The surface that this nanobody covers is largely helical, with exposed nonpolar side chains, a glutamate among them and a short stretch of strand at one edge. It belongs to a stress protein from a Gammaproteobacteria bacterium. Nothing here is measured: every structure and every effect on binding is a computed prediction.

Target sequence: MLKHVVMIKYKPDTSEAHIQRFVQQARDMFGQIPELLEIEVGRDVVEESRSWHVVLLTRFDDAPALRRYQGHPVHEALMVFNGPFVESVAVVDYPLPDYGRAD

Starting nanobody: QVQLVESGGGLVQPGGSLRLSCAASGFTVNRYLIGWYRQAPGKQRELVARFVNEFFISYADSVKGRFTISGDNAKNTVYLQMNSLKPEDTAVYYCNAYRLGLGRGLEEENYWGQGTQVTVSS

Predicted starting complex, target first:
Amino acid sequence: MLKHVVMIKYKPDTSEAHIQRFVQQARDMFGQIPELLEIEVGRDVVEESRSWHVVLLTRFDDAPALRRYQGHPVHEALMVFNGPFVESVAVVDYPLPDYGRAD
Amino acid sequence: QVQLVESGGGLVQPGGSLRLSCAASGFTVNRYLIGWYRQAPGKQRELVARFVNEFFISYADSVKGRFTISGDNAKNTVYLQMNSLKPEDTAVYYCNAYRLGLGRGLEEENYWGQGTQVTVSS
């Protein structure tokens, strides 16, 4: 199992409506992309100077499944929609330990 | 009027480098999925690289580590830097701009450039 975690920092002039639309469209990928086994999309509410704006927590069978998800037309359309508003992206991909997940 | 214009092709020796440019007019490249494709004689057109922005880029396995795609929004241009060129990279290279609308009304925009020839020969 592979966990794919994405954090997004938006440009200062990004509208609330855009961010809300992205969050909803990201959640709606679930059920449209077979490789996407789990998705959680969160918005920051603490708003510190180090805070970014949105996080996606996703799960896949393996790295090849993640690559198929990234190339899926639904995911690509979302990336095109979001791209002009993004200032920064950070990503961490890590394997899920069997004993850690089972517990 | 919508146009994509490729440039930067030419003749180069194996191991050499070229930089291709894809300049757009009539639309803004950062609102599209940009692709570089190539077609060698007698073969089907194949994907080389995809670009949305510096955070969403992918490459064909055959060019990974040798080719780099990048964008310059101020010039409305996408580049393909091709290093360590091989004879099998010989092809016409095409730029593509693609956008699929979100939601139910599947509005699709798909634009192609004229192509630029790359020849790698000893």

Residues are numbered sequentially along each chain, not by an antibody scheme. At the start, the binder's CDR2 supplies most of the interface: Arg50 forms a salt bridge with target Glu76, Val52 rests on target Met79 and Val80, Phe55 lies along target Val86 to Val89, and Phe56 meets target Gln70, His75, Glu76 and Met79. In CDR1, Arg31 touches target Pro84. In CDR3, Arg99 meets target Val80, and Leu102 sits against target Ala77 and Phe81. Each round mutates the incumbent, the best binder design so far.

Round 1. What does Arg31Asp, in CDR1, do to predicted binding?

Result: It is far weaker, and the starting design remains the incumbent. Arginine lies against target Pro84, whereas the aspartate variant cannot be placed reliably on the target. The mutation both shortens the side chain and reverses its charge, and either could be responsible.

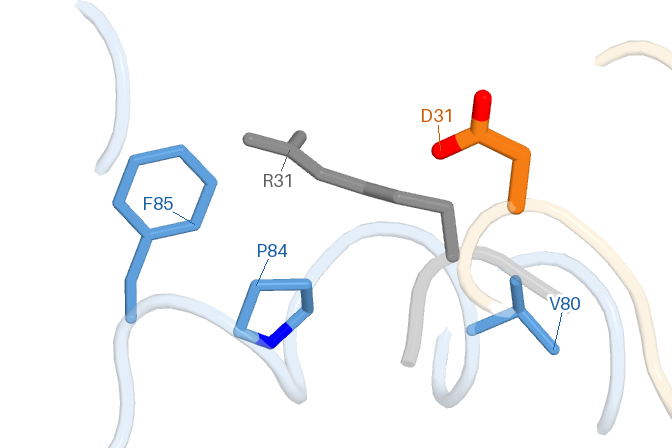
Arg31Asp near target Val80, Pro84 and Phe85, with the old side chain gray, the new one orange and target residues blue. Here and below, any dashes link polar atoms that lie close in one sampled model; the discussion ignores those that don't recur across predictions.

Round 2. How does Leu102Trp, in CDR3, compare with the incumbent?

Result: It scores far below and is dropped. Leucine fits against target Ala77 and Phe81, but with tryptophan no dependable binding arrangement emerges. Both residues are hydrophobic, which suggests that the broad, rigid indole is a poor fit in size or shape.

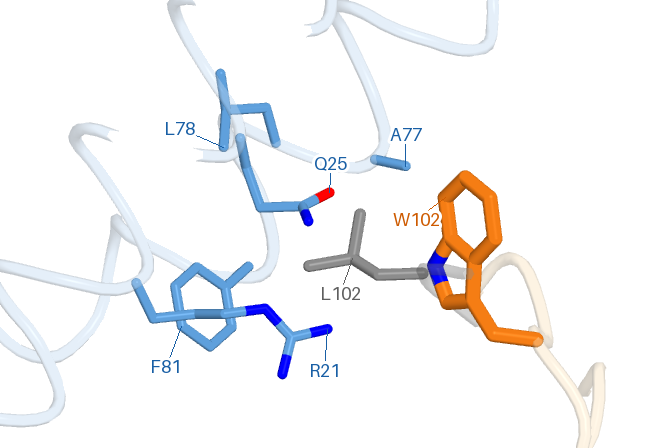
Leu102Trp overlaid on the earlier design's pose, with target Arg21, Gln25, Ala77, Leu78 and Phe81.

Round 3. What follows from pairing Leu33Ala in CDR1 with Val52Leu in CDR2?

Result: Predicted binding is stronger, and both mutations are carried forward. Leu52 keeps valine's contacts with target Met79 and Val80 and also reaches Glu76. Binder position 33, which grazed target Glu76 and Val80, now grazes only Val80.

Nearby, binder Arg50 adds packing against target Glu76, and binder Asn53 meets target Gly83 and hydrogen-bonds to the Met79 backbone. Binder Arg31, Phe56 and Arg99 let go of target Pro84, Glu76 and Val80, respectively. Shrinking one side chain while lengthening another may let CDR2 settle better, though this round cannot divide the credit.

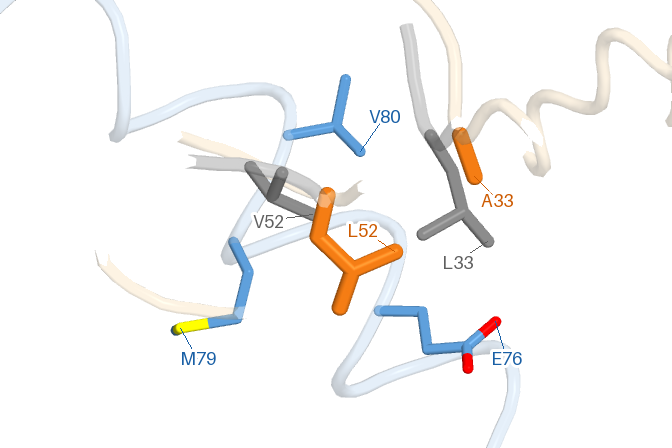
Val52Leu and Leu33Ala with target Glu76, Met79 and Val80.

Round 4. Where does Tyr98Trp, in CDR3, place the design?

Result: It scores above the incumbent and replaces it. Tyrosine only brushes target Pro73, while tryptophan lies against both Pro73 and Glu76. The larger ring system probably covers more of this end of the helix, although binder Leu100 loses its contact with target Val74.

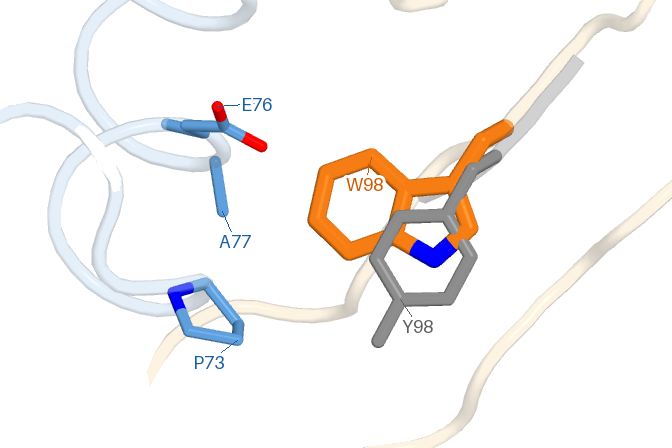
Tyr98Trp with target Pro73, Glu76 and Ala77.

Round 5. How does the design fare with Phe56Leu in CDR2 and Leu102Lys in CDR3?

Result: Predicted binding is far weaker, so neither is kept. In the incumbent, Phe56 covers target Gln70, His75 and Met79, and Leu102 contacts target Gln25, Ala77, Leu78 and Phe81. The variant has no trustworthy placement. Removing an aromatic ring or putting a charge on a largely nonpolar patch could each be costly, and the two are not separated here.

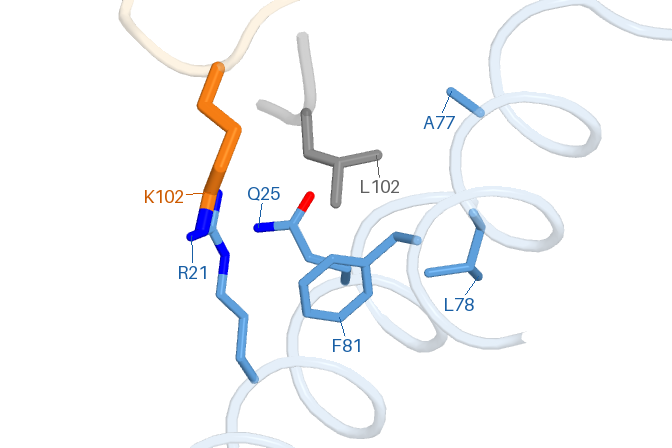
Leu102Lys overlaid on the earlier design's pose, with target Arg21, Gln25, Ala77, Leu78 and Phe81.

Round 6. What about Leu102Gln on its own?

Result: The variant scores far below the incumbent, which stays. Its position on the target is uncertain, so no new contacts can be read. Glutamine is near leucine in size but ends in a polar amide, suggesting that the patch around target Leu78 and Phe81 needs a nonpolar partner.

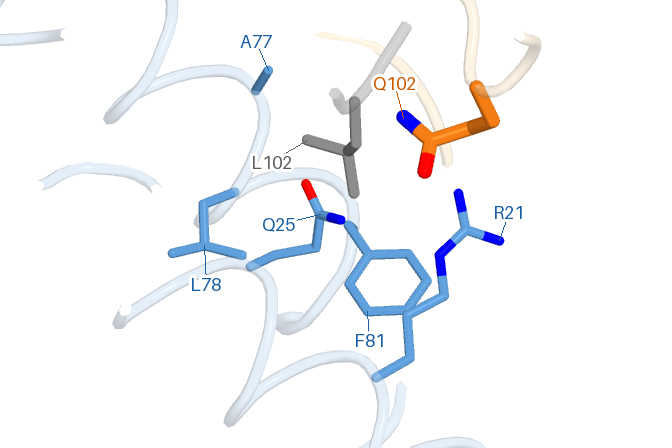
Leu102Gln overlaid on the earlier design's pose, with target Arg21, Gln25, Ala77, Leu78 and Phe81.

Round 7. What is the effect of Val29Ile in CDR1 together with Trp98Lys in CDR3?

Result: Predicted binding is stronger, and this becomes the incumbent. Binder position 29 makes no lasting target contact before or after, and Lys98 gives up tryptophan's packing on target Pro73 and Glu76.

The gains lie elsewhere: binder Phe55 picks up target Glu87, binder Leu102 trades target Ala77 for Arg21, and the backbone of binder Gly103 gains a hydrogen bond to target Gln32. CDR3 may be settling differently, but the mutated residues' own contacts do not explain the improvement, and neither can be credited alone.

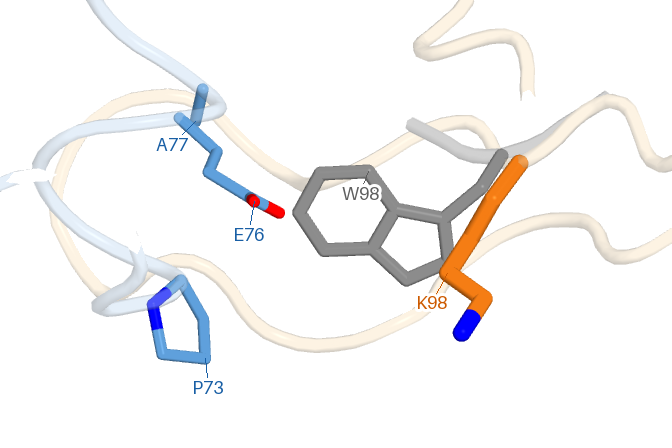
Trp98Lys with target Pro73, Glu76 and Ala77.

Round 8. How do Asn30Leu in CDR1 and Leu102Ala in CDR3 score together?

Result: They fall far below the incumbent and are discarded. Binder position 30 stays marginal, skimming target Val80 but no longer Pro84. Ala102 holds none of leucine's contacts with target Arg21, Gln25, Leu78 and Phe81. Binder Gly103 loses its backbone hydrogen bonds to target Gln25 and Gln32, and binder Arg50 its packing on target Glu76. Leucine plausibly anchors the loop, though Asn30Leu may share the blame.

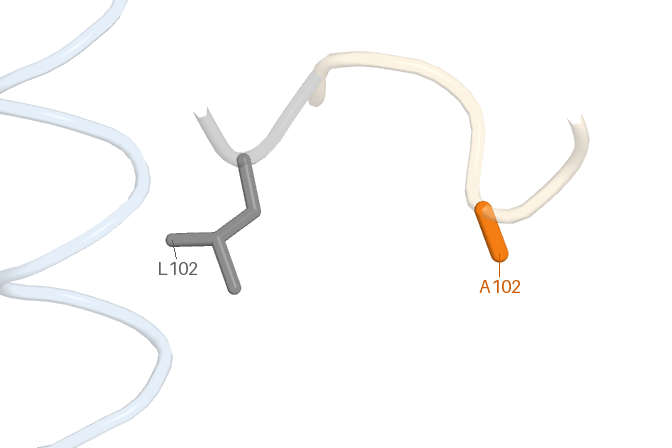
Leu102Ala with the old binder overlaid on the new pose and no target residue near enough to draw.

Round 9. What happens when Ala33Leu restores the starting residue in CDR1?

Result: Predicted binding is far weaker, and alanine stays. Where alanine just brushes target Val80, leucine presses on target Glu76. Binder Arg50 and Leu52 both stop packing on that glutamate, and binder Asn53 loses its hydrogen bond to target Met79. Binder Arg99 and Leu102 regain target Val80 and Ala77, apparently without compensating. The likely lesson is that a small residue here leaves room for CDR2.

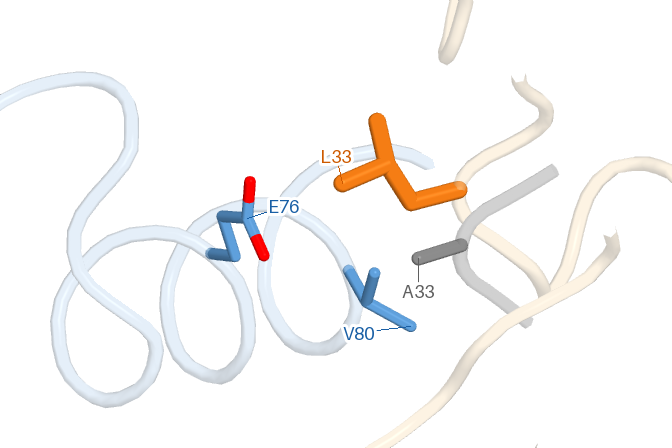
Ala33Leu with target Glu76 and Val80.

Round 10. How does Gly105Ile, in CDR3, compare?

Result: It scores far below the incumbent and is set aside. Glycine lightly touches target Pro73, Val74 and Ala77, while isoleucine finds no stable contact. Binder Leu100 leaves target Ala77, binder Leu102 swaps target Arg21 for Ala77, and binder Gly103 loses its bond to target Gln32. A branched side chain may prevent a loop shape that glycine allows.

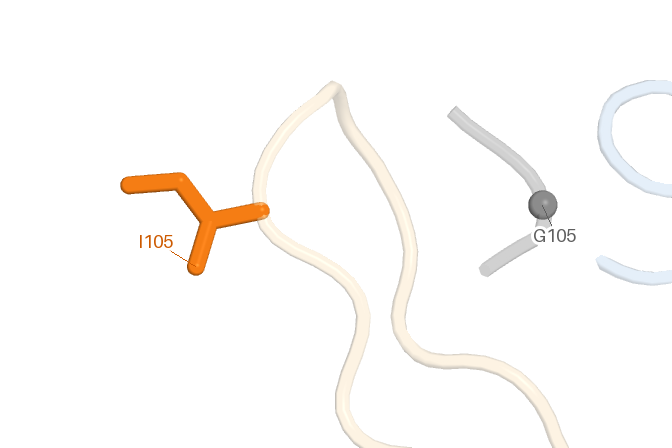
Gly105Ile with the old binder overlaid on the new pose and no target residue near enough to draw.

Round 11. What do Leu52Ala in CDR2 and Arg104Lys in CDR3 do together?

Result: They make predicted binding far weaker, and the incumbent stands. Ala52 scarcely reaches target Glu76, Met79 and Val80, which leucine covers, and Lys104 lacks arginine's glancing contacts with target Gln32 and Val74. Binder Ala33 gains target Glu76, but binder Phe55 loses target Glu87, and binder Leu102 exchanges target Arg21 and Leu78 for Ala77. Lost nonpolar packing at position 52 is a plausible cause, though not an isolated one.

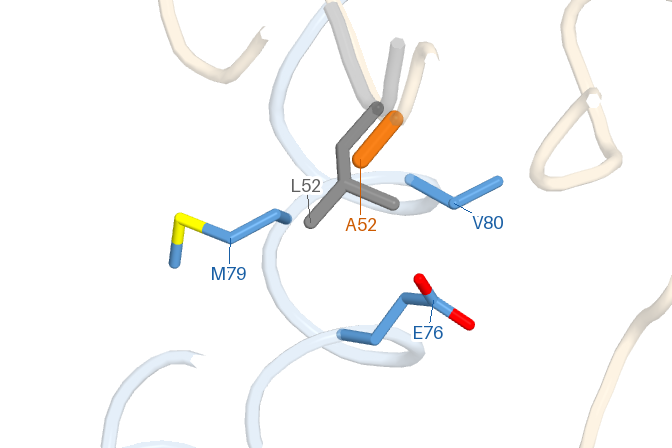
Leu52Ala with target Glu76, Met79 and Val80.

Round 12. Where does the combination of Ala33Leu and Phe56Trp land?

Result: It scores far below the incumbent, so neither is adopted. The binder shifts on the target, with Leu33 and Trp56 both against target Glu76 and phenylalanine's contacts with target Gln70, His75 and Met79 gone. Some starting contacts return, but the CDR2 losses of round 9 recur. Because Ala33Leu alone is so costly, tryptophan's share is unclear.

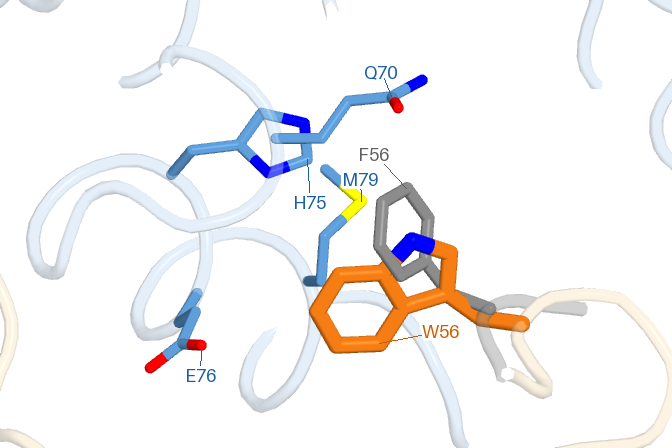
Phe56Trp with target Gln70, His75, Glu76 and Met79.

Round 13. How does predicted binding respond to Leu52Thr in CDR2 with Leu100Ser in CDR3?

Result: It is far weaker, and both leucines are retained. Leu52 covers target Glu76, Met79 and Val80, and Leu100 covers target Pro73 and Ala77, whereas the variant settles into no convincing arrangement. Smaller, hydroxyl-bearing side chains probably match this mostly nonpolar helix face poorly, though either mutation could dominate.

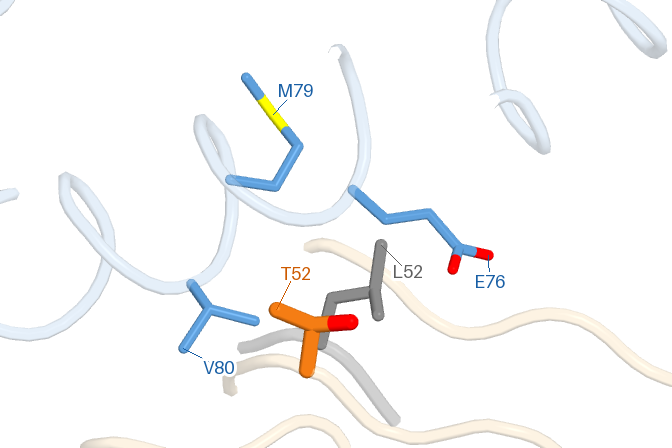
Leu52Thr overlaid on the earlier design's pose, with target Glu76, Met79 and Val80.

Round 14. What does Phe55Tyr, in CDR2, change?

Result: The design scores below the incumbent, and phenylalanine stays. Tyrosine keeps the packing along target Val86, Glu87, Ser88 and Val89 and adds a hydrogen bond to the Glu87 backbone, while binder Arg50 stops packing on target Glu76. The new bond may not repay that loss and the cost of stripping water from the hydroxyl.

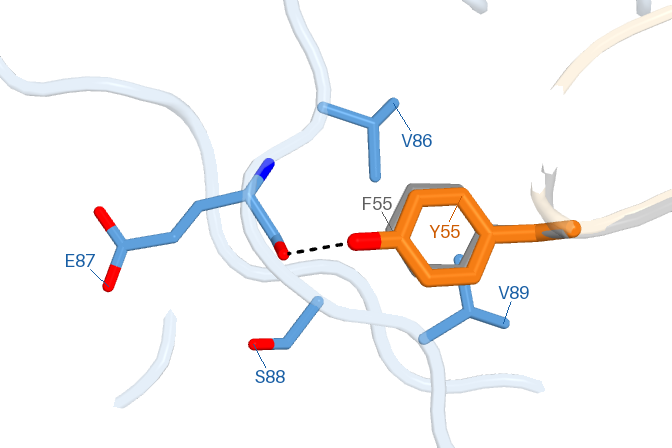
Phe55Tyr with target Val86, Glu87, Ser88 and Val89.

Round 15. How does Phe56Arg in CDR2 fare alongside Gly101Asn in CDR3?

Result: Predicted binding is far weaker, leaving the incumbent in place. Arg56 still meets target Gln70 and Met79 but not His75, and Asn101 lacks glycine's faint contact with target Ala77. Binder Leu102 trades target Arg21 and Phe81 for Ala77, and binder Arg50 loses its packing on target Glu76. The missing ring, an altered CDR3 or both may account for this.

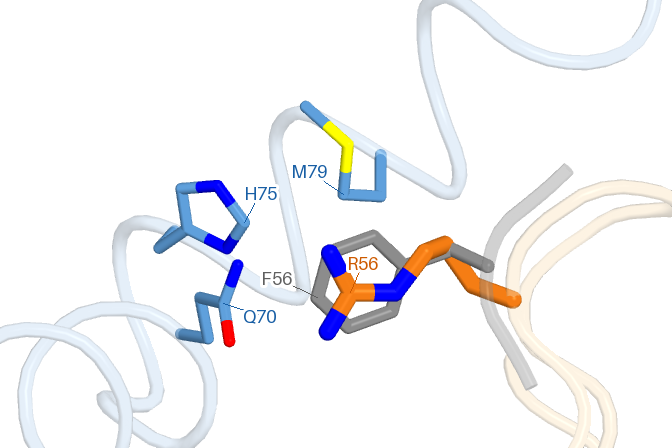
Phe56Arg with target Gln70, His75 and Met79.

Round 16. What comes of Ala33Leu in CDR1 with Gly103Tyr in CDR3?

Result: The pair scores far below the incumbent and is not kept. Binder Gly103 hydrogen-bonds through its backbone to target Gln25 and Gln32, but the variant cannot be positioned with confidence. Tyrosine might obstruct that close approach, yet Ala33Leu could explain a large drop by itself.

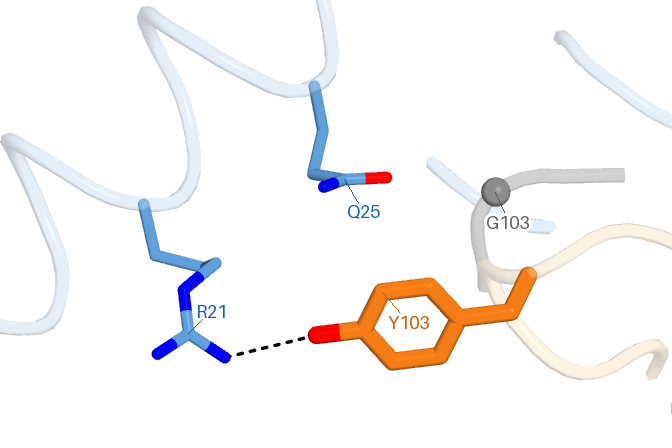
Gly103Tyr with target Arg21 and Gln25.

The best design overall is the incumbent from round 7, which carries Val29Ile, Leu33Ala, Val52Leu and Tyr98Lys relative to the start. It scores far above the starting nanobody, and its interface is predicted with confidence.

Final nanobody: QVQLVESGGGLVQPGGSLRLSCAASGFTINRYAIGWYRQAPGKQRELVARFLNEFFISYADSVKGRFTISGDNAKNTVYLQMNSLKPEDTAVYYCNAKRLGLGRGLEEENYWGQGTQVTVSS

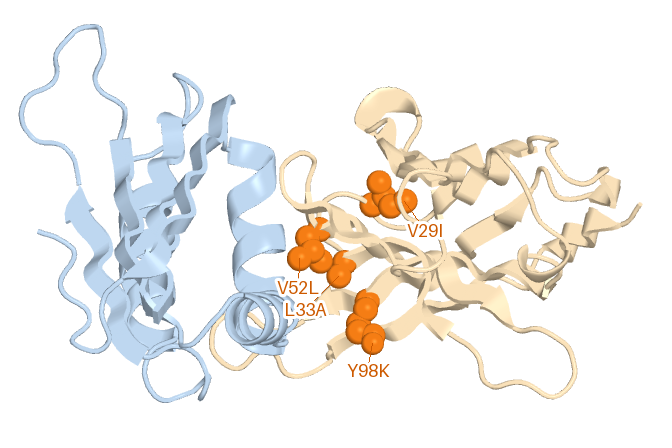
The whole final complex, with the target pale blue, the binder pale orange and side chains that differ from the start as orange spheres.

Against this target, the predictions favor well-fitted nonpolar side chains supported by a few polar contacts. In CDR2, that means Leu52 on target Glu76, Met79 and Val80, Phe55 along target Val86 to Val89, and Phe56 on target Gln70, His75 and Met79. Binder Arg50 supplies a salt bridge to target Glu76, and binder Asn53 a hydrogen bond to the target Met79 backbone. A small residue at binder position 33 appears to make room for this arrangement.

In CDR3, they favor Leu100 on target Pro73 and Ala77, and especially leucine at 102 against target Arg21, Gln25, Leu78 and Phe81. Binder Gly103 offers its backbone to target Gln25 and Gln32, while binder position 98 need not touch the target.

In the binder, the predictions argue most clearly against aspartate at 31, leucine at 33, a bulky or polar residue at 102, isoleucine at 105 and, less severely, tyrosine at 55. Shrinking Leu52 or Leu100 and replacing Phe56 or Gly103 also look unfavorable, though that evidence comes only from paired mutations.